# An antibody Fv at the arginine loop of MED18

An arginine on a loop of the target, Arabidopsis thaliana Mediator of RNA polymerase II transcription subunit 18 (MED18), marked the centre of this site. Both the heavy chain (HC) and the light chain (LC) of the starting Fv reached it. All structures and binding effects were computed, not measured.

Target sequence: MSMECVVQGIIETQHVEALEILLQGLCGVQRERLRVHELCLRSGPNLGVVSSEVRLLCDLDQPEPTWTVKHVGGAMRGAGADQISVLVRNMIESKVSKNALRMFYALGYKLDHELLKVGFAFHFQRTAHISVSVSSVNKMPKVHAIDEAVPVTPGMQIVDVTAPATSENYSEVAAAVSSFCEFLAPLVHLSKPSISTGVVPTAAAAAASLMSDGGGTTL

Starting Fv: VH: QVQLVQSGAEVKKPGASVKVSCKASGYTFKGYAMNWMRQAPGQGLEWMGEINANTGYPKYADKFQGRVTFTLDTSISTAYMELSRLRSDDTAVYYCARDDFSSDYFDYWGQGTLVTVSS VL: DVVMTQSPLSLPVTLGQPASISCRSSQSLVYEYGNTYLHWYLQKPGQSPQLLIYKVSNRDSGVPDRFSGSGSGTDFTLKISRVEAEDVGVYYCMQSEEVPYTFGQGTKLEIK

Backbone model:
């Protein structure tokens, strides 16, 4: 069964280089370029069916663009959720063809929004498979106009930390992610992202949420 | 093939404690939460609390806080509910039930354990 | 605590006729992802409860399609399109939006 552990934070662009150097020291692996066109689709009107969001991810950093569908399922609730500082959720990810968008439209999904994420990623592969990405989040003024994309929050970038998990080990993976995040704490504060259906935080929504809580960004 | 098998009926005196077991089979025990409900004779269902089998953390309904303890033995896929300082109004059938940690509905239930508290 | 109120509490029905059970919550049951954590269980005589419907309208595996659930906000309904003898028992709604999880009082369905 596929699950993931997730934390998210925001960093000022002027501090990204310092974070990159820290990650190079921690991960010991070459950074990867990240240039992803993300299409967020929502299911149509509720007919007693759970409203759901599907993300189609097109990796533009490949000779031929490759497509991935990501379906984010239910997050951990109830006993234990308050005691774990990391979001644990069901997640299914599959490679798909470029025809997937047309298929989801035929199933009644509609484009909610789209983003272009540009930045870099590192992988930490010791006790758990931890992926860290640092990216600017950009919006398109016209549908699919990725070459006209502009930053959603100029001067700010999003830091995503994720790790795959299973039904047997997710508390252990969560602990590993939490421990990893402590090494980043001087540069970025990482916390659970919002889990609202159909409202998966963008960098702008995450920044607004953090600022409204009075927590602000570190550094 | 999912099955929850509870320990047998118990008769207790007021002031004593009772420990009910719930042995799970047919699924990955650590991937779910175990819930405990009770049903007094002729009455409806009452949720007592839950324990996450992966983290080991419990959550108790306020009514039972301080009197109930949930524990696990993951090596034998078994959950336990212990209720202390028993009173006659604790006479009930006690049920365990499984939920997915994110869905919070009870798809499989144990057969029930009658606990009778009488002097 | 969220109070769940069922009506009727007693429901005598003629075989083959439809039945309808109402469940009302003391507060709106909308949570993450727009999900509504409202579920229905049947406890047949002498048995443990069994899941019928989860998240308002989703039938559990093996539940006949004569059972359906609907509703939103605070008002929810379980319908049986044609009551059969095996449907006898006590029906409970339950909310699991917030702790403590709470059940309705139960609706006892009987054949006239």
């Amino acid at each position: 069964m596929s699950m993931e552990c997730v934390v998210q934070g925001i960093i000022e662009t002027q501090h990204v280089e310092a974070l990159e150097i820290l990650l190079q020291g921690l991960c010991g692996v070459q950074r990867e370029r990240l240039r992803v066109h993300e299409l967020c689709l929502r299911s149509g009107p509720n007919l007693g069916v759970v409203s759901s969001e599907v993300r189609l991810l097109c990796d533009l950093d490949q000779p031929e663009p490759t497509w991935t569908v990501k379906h984010v399922g239910g997050a951990m609730r109830g006993a234990g959720a308050d005691q774990i500082s990391v979001l644990v959720r069901n997640m299914i990810e599959s490679k798909v063809s470029k025809n997937a968008l047309r298929m989801f439209y035929a199933l009644g999904y509609k484009l909610d929004h789209e983003l272009l994420k540009v930045g870099f990623a590192f992988h930490f592969q010791r006790t758990a498979h931890i992926s860290v990405s640092v990216s600017s989040v950009n919006k398109m003024p016209k549908v699919h106009a990725i070459d006209e994309a502009v930053p959603v929050t100029p001067g700010m970038q999003i830091v995503d930390v994720t790790a795959p998990a299973t039904s047997e080990n997710y508390s252990e993976v969560a602990a590993a992610v939490s421990s990893f995040c402590e090494f980043l704490a001087p540069l970025v504060h990482l916390s659970k992202p919002s889990i609202s259906t159909g409202v998966v935080p963008t960098a702008a929504a995450a920044a607004a949420s953090l600022m409204s809580d009075g927590g602000g960004t570190t550094l | 093939q999912v099955q929850l098998v509870q320990s047998g009926a118990e008769v207790k005196k007021p002031g004593a404690s009772v420990k009910v077991s719930c042995k799970a089979s047919g699924y990955t025990f650590k991937g779910y939460a175990m819930n405990w409900m009770r049903q007094a004779p002729g009455q409806g269902l009452e949720w007592m609390g839950e324990i996450n089998a992966n983290t080991g953390y419990p959550k108790y309904a306020d009514k039972f806080q301080g009197r109930v303890t949930f524990t696990l033995d993951t090596s034998i896929s078994t959950a336990y509910m212990e209720l202390s300082r028993l009173r006659s109004d604790d006479t009930a059938v006690y049920y365990c039930a499984r939920d997915d940690f994110s869905s919070d509905y009870f798809d499989y239930w144990g057969q029930g354990t009658l606990v009778t508290v009488s002097s | 605590d969220v109070v769940m109120t069922q009506s009727p509490l007693s429901l005598p029905v003629t075989l083959g006729q439809p039945a309808s059970i109402s469940c009302r919550s003391s507060q709106s049951l909308v949570y993450e992802y727009g999900n509504t954590y409202l579920h229905w269980y049947l406890q047949k005589p002498g048995q443990s409860p069994q899941l019928l419907i989860y998240k308002v309208s989703n039938r559990d595996s093996g539940v006949p399609d004569r059972f359906s659930g609907s509703g939103s906000g605070t008002d929810f309904t379980l319908k049986i399109s044609r009551v059969e003898a095996e449907d006898v028992g006590v029906y409970y709604c339950m909310q699991s939006e917030e702790v403590p999880y709470t059940f309705g009082q139960g609706t006892k369905l009987e054949i006239k």

Numbering ran sequentially along each chain, not by an antibody scheme. Residues marked HC or LC belonged to the binder, and all others to MED18.

The arginine, Arg77, formed a salt bridge with HC Asp104, lay against LC Tyr37 and hydrogen-bonded to the CDR-L3 backbone. The HC also covered the neighbouring Gly78 to Gly80 and a second patch from Ser167 to Ser171.

## The HC aromatic contacts

The first candidate carried HC F101W, and predicted binding fell sharply against the starting design, the initial reference. In CDR-H3, HC Phe101 had nestled among Met3, Ala75, Met76 and Tyr170, its backbone hydrogen-bonded to that of Arg77. With tryptophan, the complex could not be modelled reliably. The larger ring probably did not fit this enclosed space.

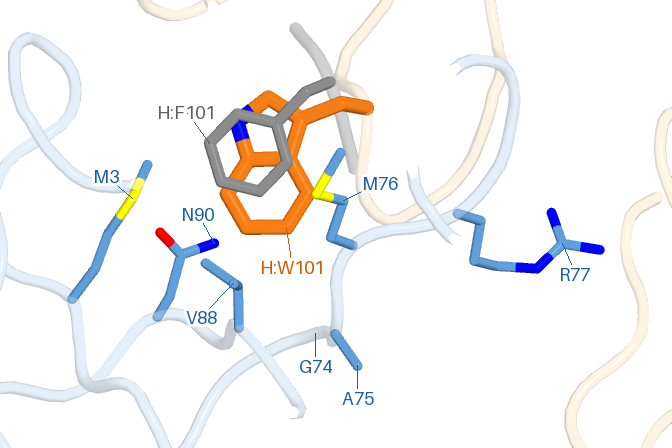
HC F101W, with the old side chain in gray, the new one in orange and target residues, including Met3, Met76 and Arg77, in blue. Each close-up shows one of several predicted models, with close polar atoms joined by dashes; only those that persist from model to model count as bonds in the text.

Binding was next computed for HC Y57T, and the result was a large loss relative to the reference. HC Tyr57 in CDR-H2 had rested on Gly80 and Gln83, whereas the candidate had no dependable placement. A short, branched threonine presumably could not cover the same surface.

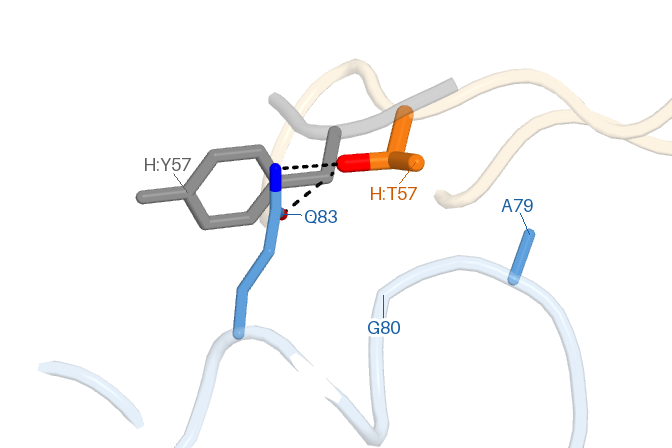
HC Y57T beside target Ala79, Gly80 and Gln83.

## CDR-H1 and Ser167

When HC G31S was applied, predicted binding went up. Glycine had offered only a hydrogen bond between its backbone and that of Ser167. Serine sat against Ser167 and bonded to both its backbone and its side chain, suggesting that a small hydroxyl group suited this polar edge. LC Tyr33 also gained contact with Arg42. The candidate became the reference.

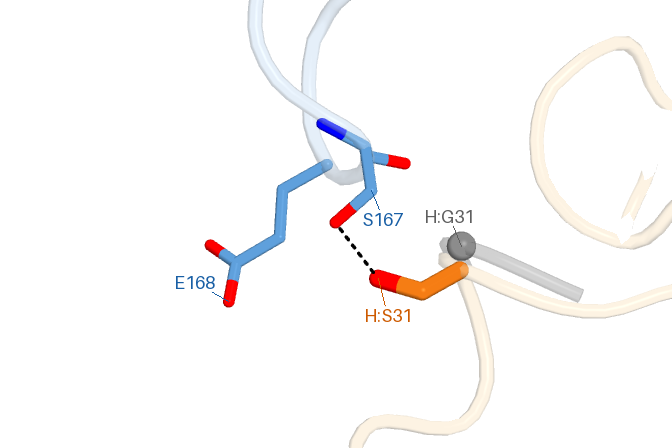
HC G31S beside target Ser167 and Glu168.

## CDR-H2 over Gly78 and Ala79

Making HC E50M sent predicted binding far down. HC Glu50 had lain against Gly78 and Ala79 and hydrogen-bonded to the Ala79 backbone. No trustworthy binding mode emerged with methionine, whose flexible side chain may have surrendered that bond without supplying enough in return.

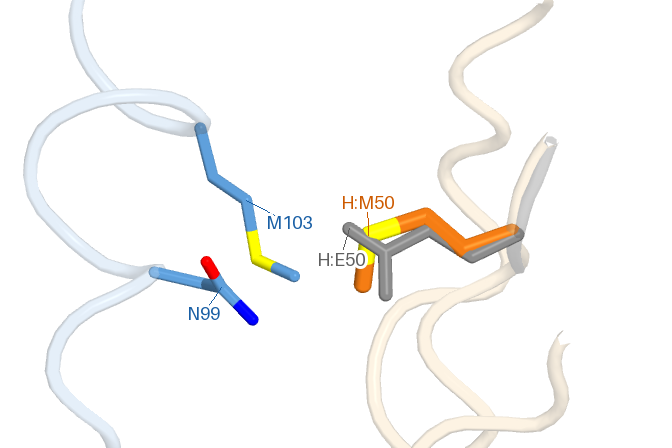
HC E50M, with the old binder laid onto the new pose and target Asn99 and Met103 drawn.

For HC E50W, computed binding showed a gain over the reference. Tryptophan also gave up the Ala79 hydrogen bond, but it covered Gly78 and Ala79 and extended to Asp82. The Fv shifted, bringing HC Phe101 against Gly80, while HC Ser31 lost its bond to the Ser167 backbone, HC Asn52 its packing with Ala79 and HC Thr55 its contact with Ile84. Given the methionine result, a broad, rigid ring lying over small loop residues seemed a likelier explanation than removal of charge alone. The mutation was carried forward.

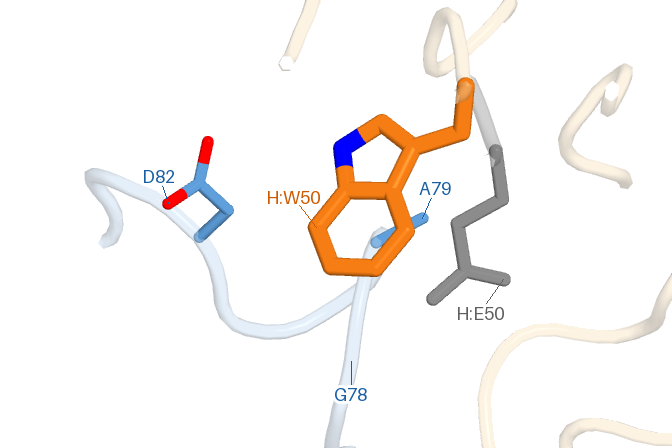
HC E50W beside target Gly78, Ala79 and Asp82.

## CDR-L1 at the rim

With LC Y33N applied, predicted binding stayed about flat. In the reference, LC Tyr33 only grazed Arg42, Ser51 and Glu53. Asparagine met Ile195 instead, and LC Tyr31 settled against Arg77, but the exchange apparently added little and was not kept.

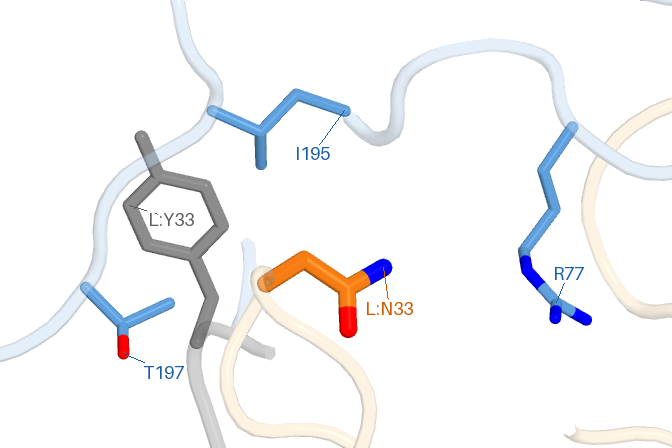
LC Y33N, with the old binder laid onto the new pose, near target Arg77, Ile195 and Thr197.

Making LC Y33T left modelled binding about where it was. Threonine replaced the glancing tyrosine contacts with packing and backbone hydrogen bonds to Thr197 and Gly198. LC Glu32 also bonded to the Thr197 backbone, LC Tyr31 reached Arg77, and HC Ser31 recovered its bond to the Ser167 backbone. These added contacts did not explain the level result, and the reference stood.

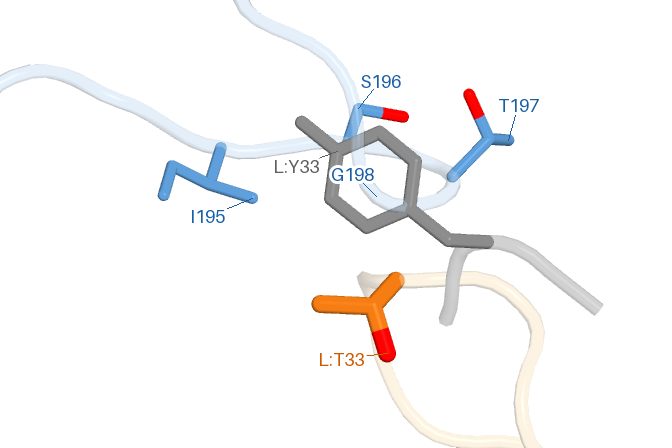
LC Y33T, with the old binder laid onto the new pose, near target Ile195 to Gly198.

Binding was then examined for LC Y33D, and the prediction was a gain over the reference. Aspartate merely skimmed Arg77, Ile195, Thr197 and Gly198. LC Tyr31 again met Arg77, but it had done so with both neutral replacements too. Longer-range attraction between the carboxylate and Arg77 was a plausible difference, although no salt bridge was modelled. This candidate became the reference.

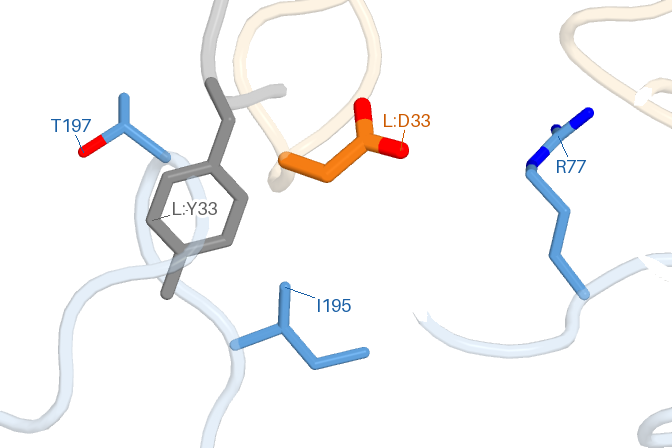
LC Y33D, with the old binder laid onto the new pose, near target Arg77, Ile195 and Thr197.

## The CDR-H2 asparagines and the LC around Arg77

When HC N52E and LC E97W were applied together, predicted binding dropped steeply. HC Asn52 had hydrogen-bonded to Tyr170 and the Ala79 backbone, and the LC Glu97 backbone to Arg77. The candidate yielded no reliable complex. Either a charge in a close polar contact or new bulk near Arg77 could have been responsible, and the pair did not separate them.

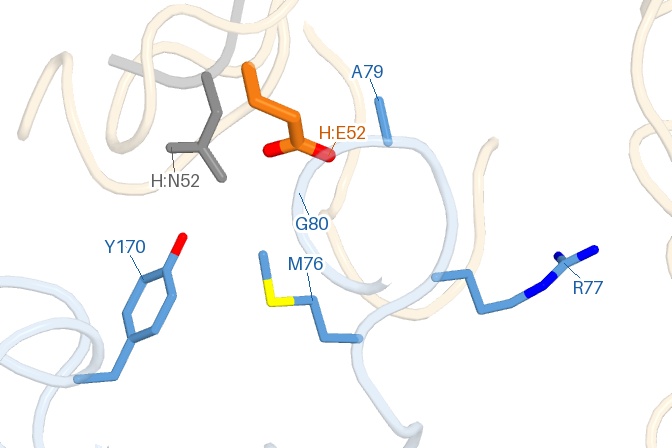
HC N52E near target Ala79, Gly80 and Tyr170.

Making HC N52T alone lowered predicted binding. Threonine preserved the bond to the Ala79 backbone but lost the one to Tyr170. The longer amide of asparagine appeared better able to bridge the two target patches, and it was retained.

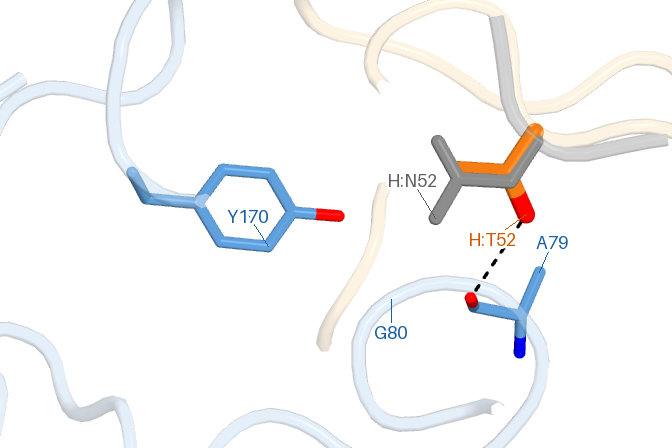
HC N52T beside target Ala79, Gly80 and Tyr170.

For HC N54M combined with LC Y37D, computed binding showed a large loss against the reference. HC Asn54 had hydrogen-bonded to the backbones of Ser167, Glu168 and Ser171 and to the Ser171 side chain, whereas methionine only leaned on Glu168 and Tyr170. LC Asp37 traded the tyrosine's packing against Arg77 for a salt bridge, and LC Asp33 formed one too. New hydrogen bonds joined HC Asp104 to Gly78 and LC Glu32 to Thr197, but those from the LC Ser96 and LC Glu97 backbones to Arg77 disappeared, as did that from HC Ser31 to Ser167. Extra charge pairing seemingly could not replace the lost contacts, though neither mutation could be blamed alone.

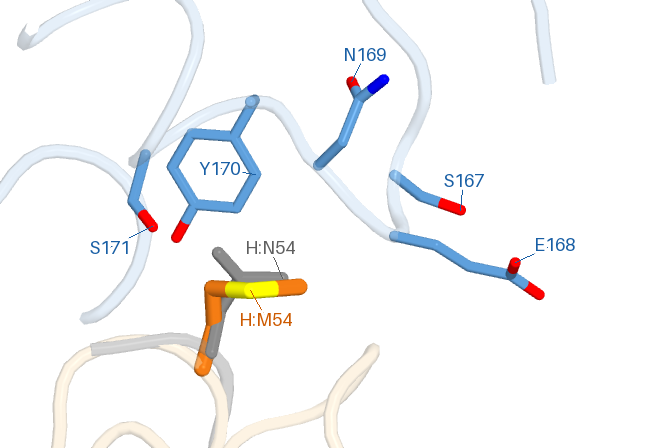
HC N54M beside target Ser167 to Ser171.

## CDR-H3 and CDR-L3

With HC S102W and LC E97T applied, predicted binding rose slightly. HC Ser102 had made only faint contact with Gly74 to Arg77 and Asn90. Tryptophan spread across Met3, Gly74, Ala75, Met76, Arg89 and Asn90, while LC Thr97 kept the backbone bond to Arg77. Fuller coverage of a partly nonpolar patch may have helped, but neither mutation was tested alone. Both entered the reference.

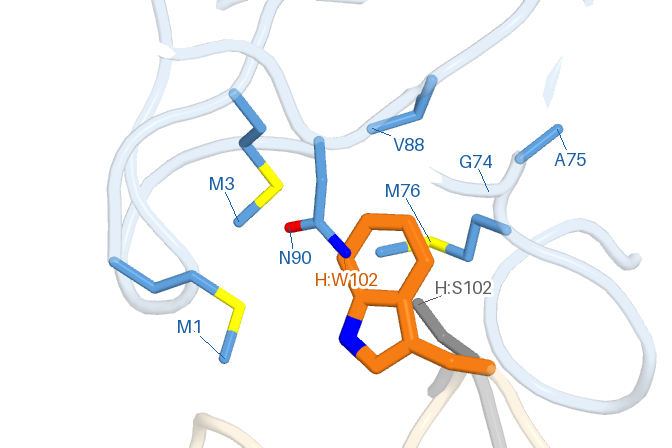
HC S102W near target Met3, Gly74, Ala75, Met76 and Asn90.

Making LC Y101R left predicted binding essentially unchanged. LC Tyr101 had just brushed Gly78 and Ala79, and arginine placed a like charge near Arg77. Meanwhile, the HC Asn54 backbone bonded to Ser171, and LC Glu32 exchanged its Ile195 contact for backbone bonds to Thr197 and Gly198. These may have offset the repulsion. The mutation was not kept.

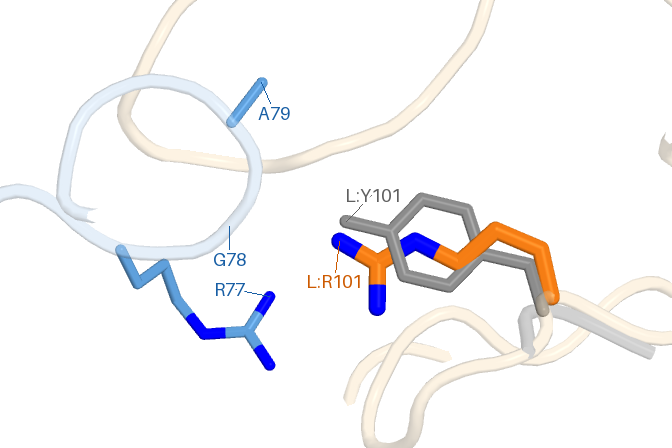
LC Y101R beside target Arg77, Gly78 and Ala79.

## CDR-H1 and Glu168

Binding was computed for HC S31Y, and the result was rough parity with the reference. Tyrosine lay across Ser167 and Glu168 but lacked serine's hydrogen bond. HC Lys30 gained a salt bridge with Glu168 and LC Asp33 met Ile195, while HC Thr28 left Glu168 and HC Asn54 lost its bond to the Ser171 backbone. The changes appeared to cancel, and serine stayed.

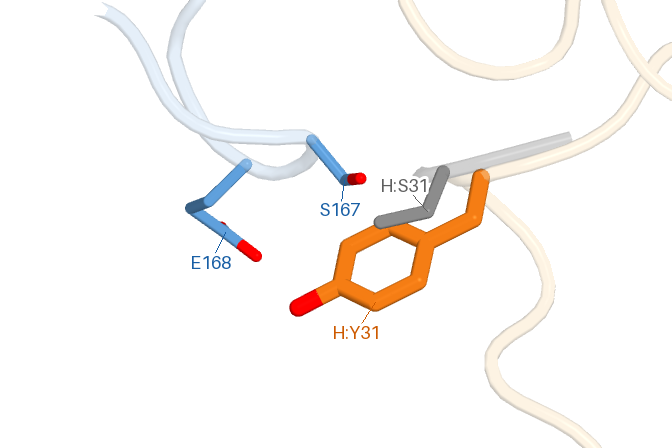
HC S31Y beside target Ser167 and Glu168.

## The whole interface

The best design carried HC G31S, E50W and S102W with LC Y33D and E97T. Its interface was modelled with confidence, and its predicted binding was far better than at the start.

Final Fv: VH: QVQLVQSGAEVKKPGASVKVSCKASGYTFKSYAMNWMRQAPGQGLEWMGWINANTGYPKYADKFQGRVTFTLDTSISTAYMELSRLRSDDTAVYYCARDDFWSDYFDYWGQGTLVTVSS VL: DVVMTQSPLSLPVTLGQPASISCRSSQSLVYEDGNTYLHWYLQKPGQSPQLLIYKVSNRDSGVPDRFSGSGSGTDFTLKISRVEAEDVGVYYCMQSTEVPYTFGQGTKLEIK

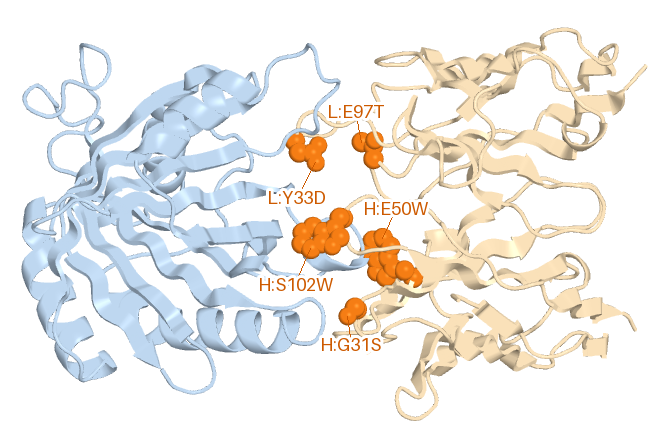
The final complex, with MED18 in pale blue, the Fv in pale orange and side chains that differ from the start as orange spheres.

The predictions favored a binder that surrounded Arg77 with mixed chemistry: a carboxylate at HC Asp104, aromatic rings at LC Tyr31 and LC Tyr37, and backbone hydrogen bonds from HC Phe101 and CDR-L3. Around that loop they favored tryptophan at HC 50, tyrosine at HC 57 and phenylalanine at HC 101, with weaker support for HC Trp102 paired with LC Thr97. The Ser167 to Ser171 patch suited the small polar HC Ser31, HC Asn52 and HC Asn54, and the rim suited aspartate at LC 33.

The predictions argued against enlarging HC Phe101, shortening HC Tyr57 or HC Asn52 to threonine, and placing methionine at HC 50. They also disfavored the pairs HC N52E with LC E97W and HC N54M with LC Y37D, the latter despite its added salt bridges to Arg77.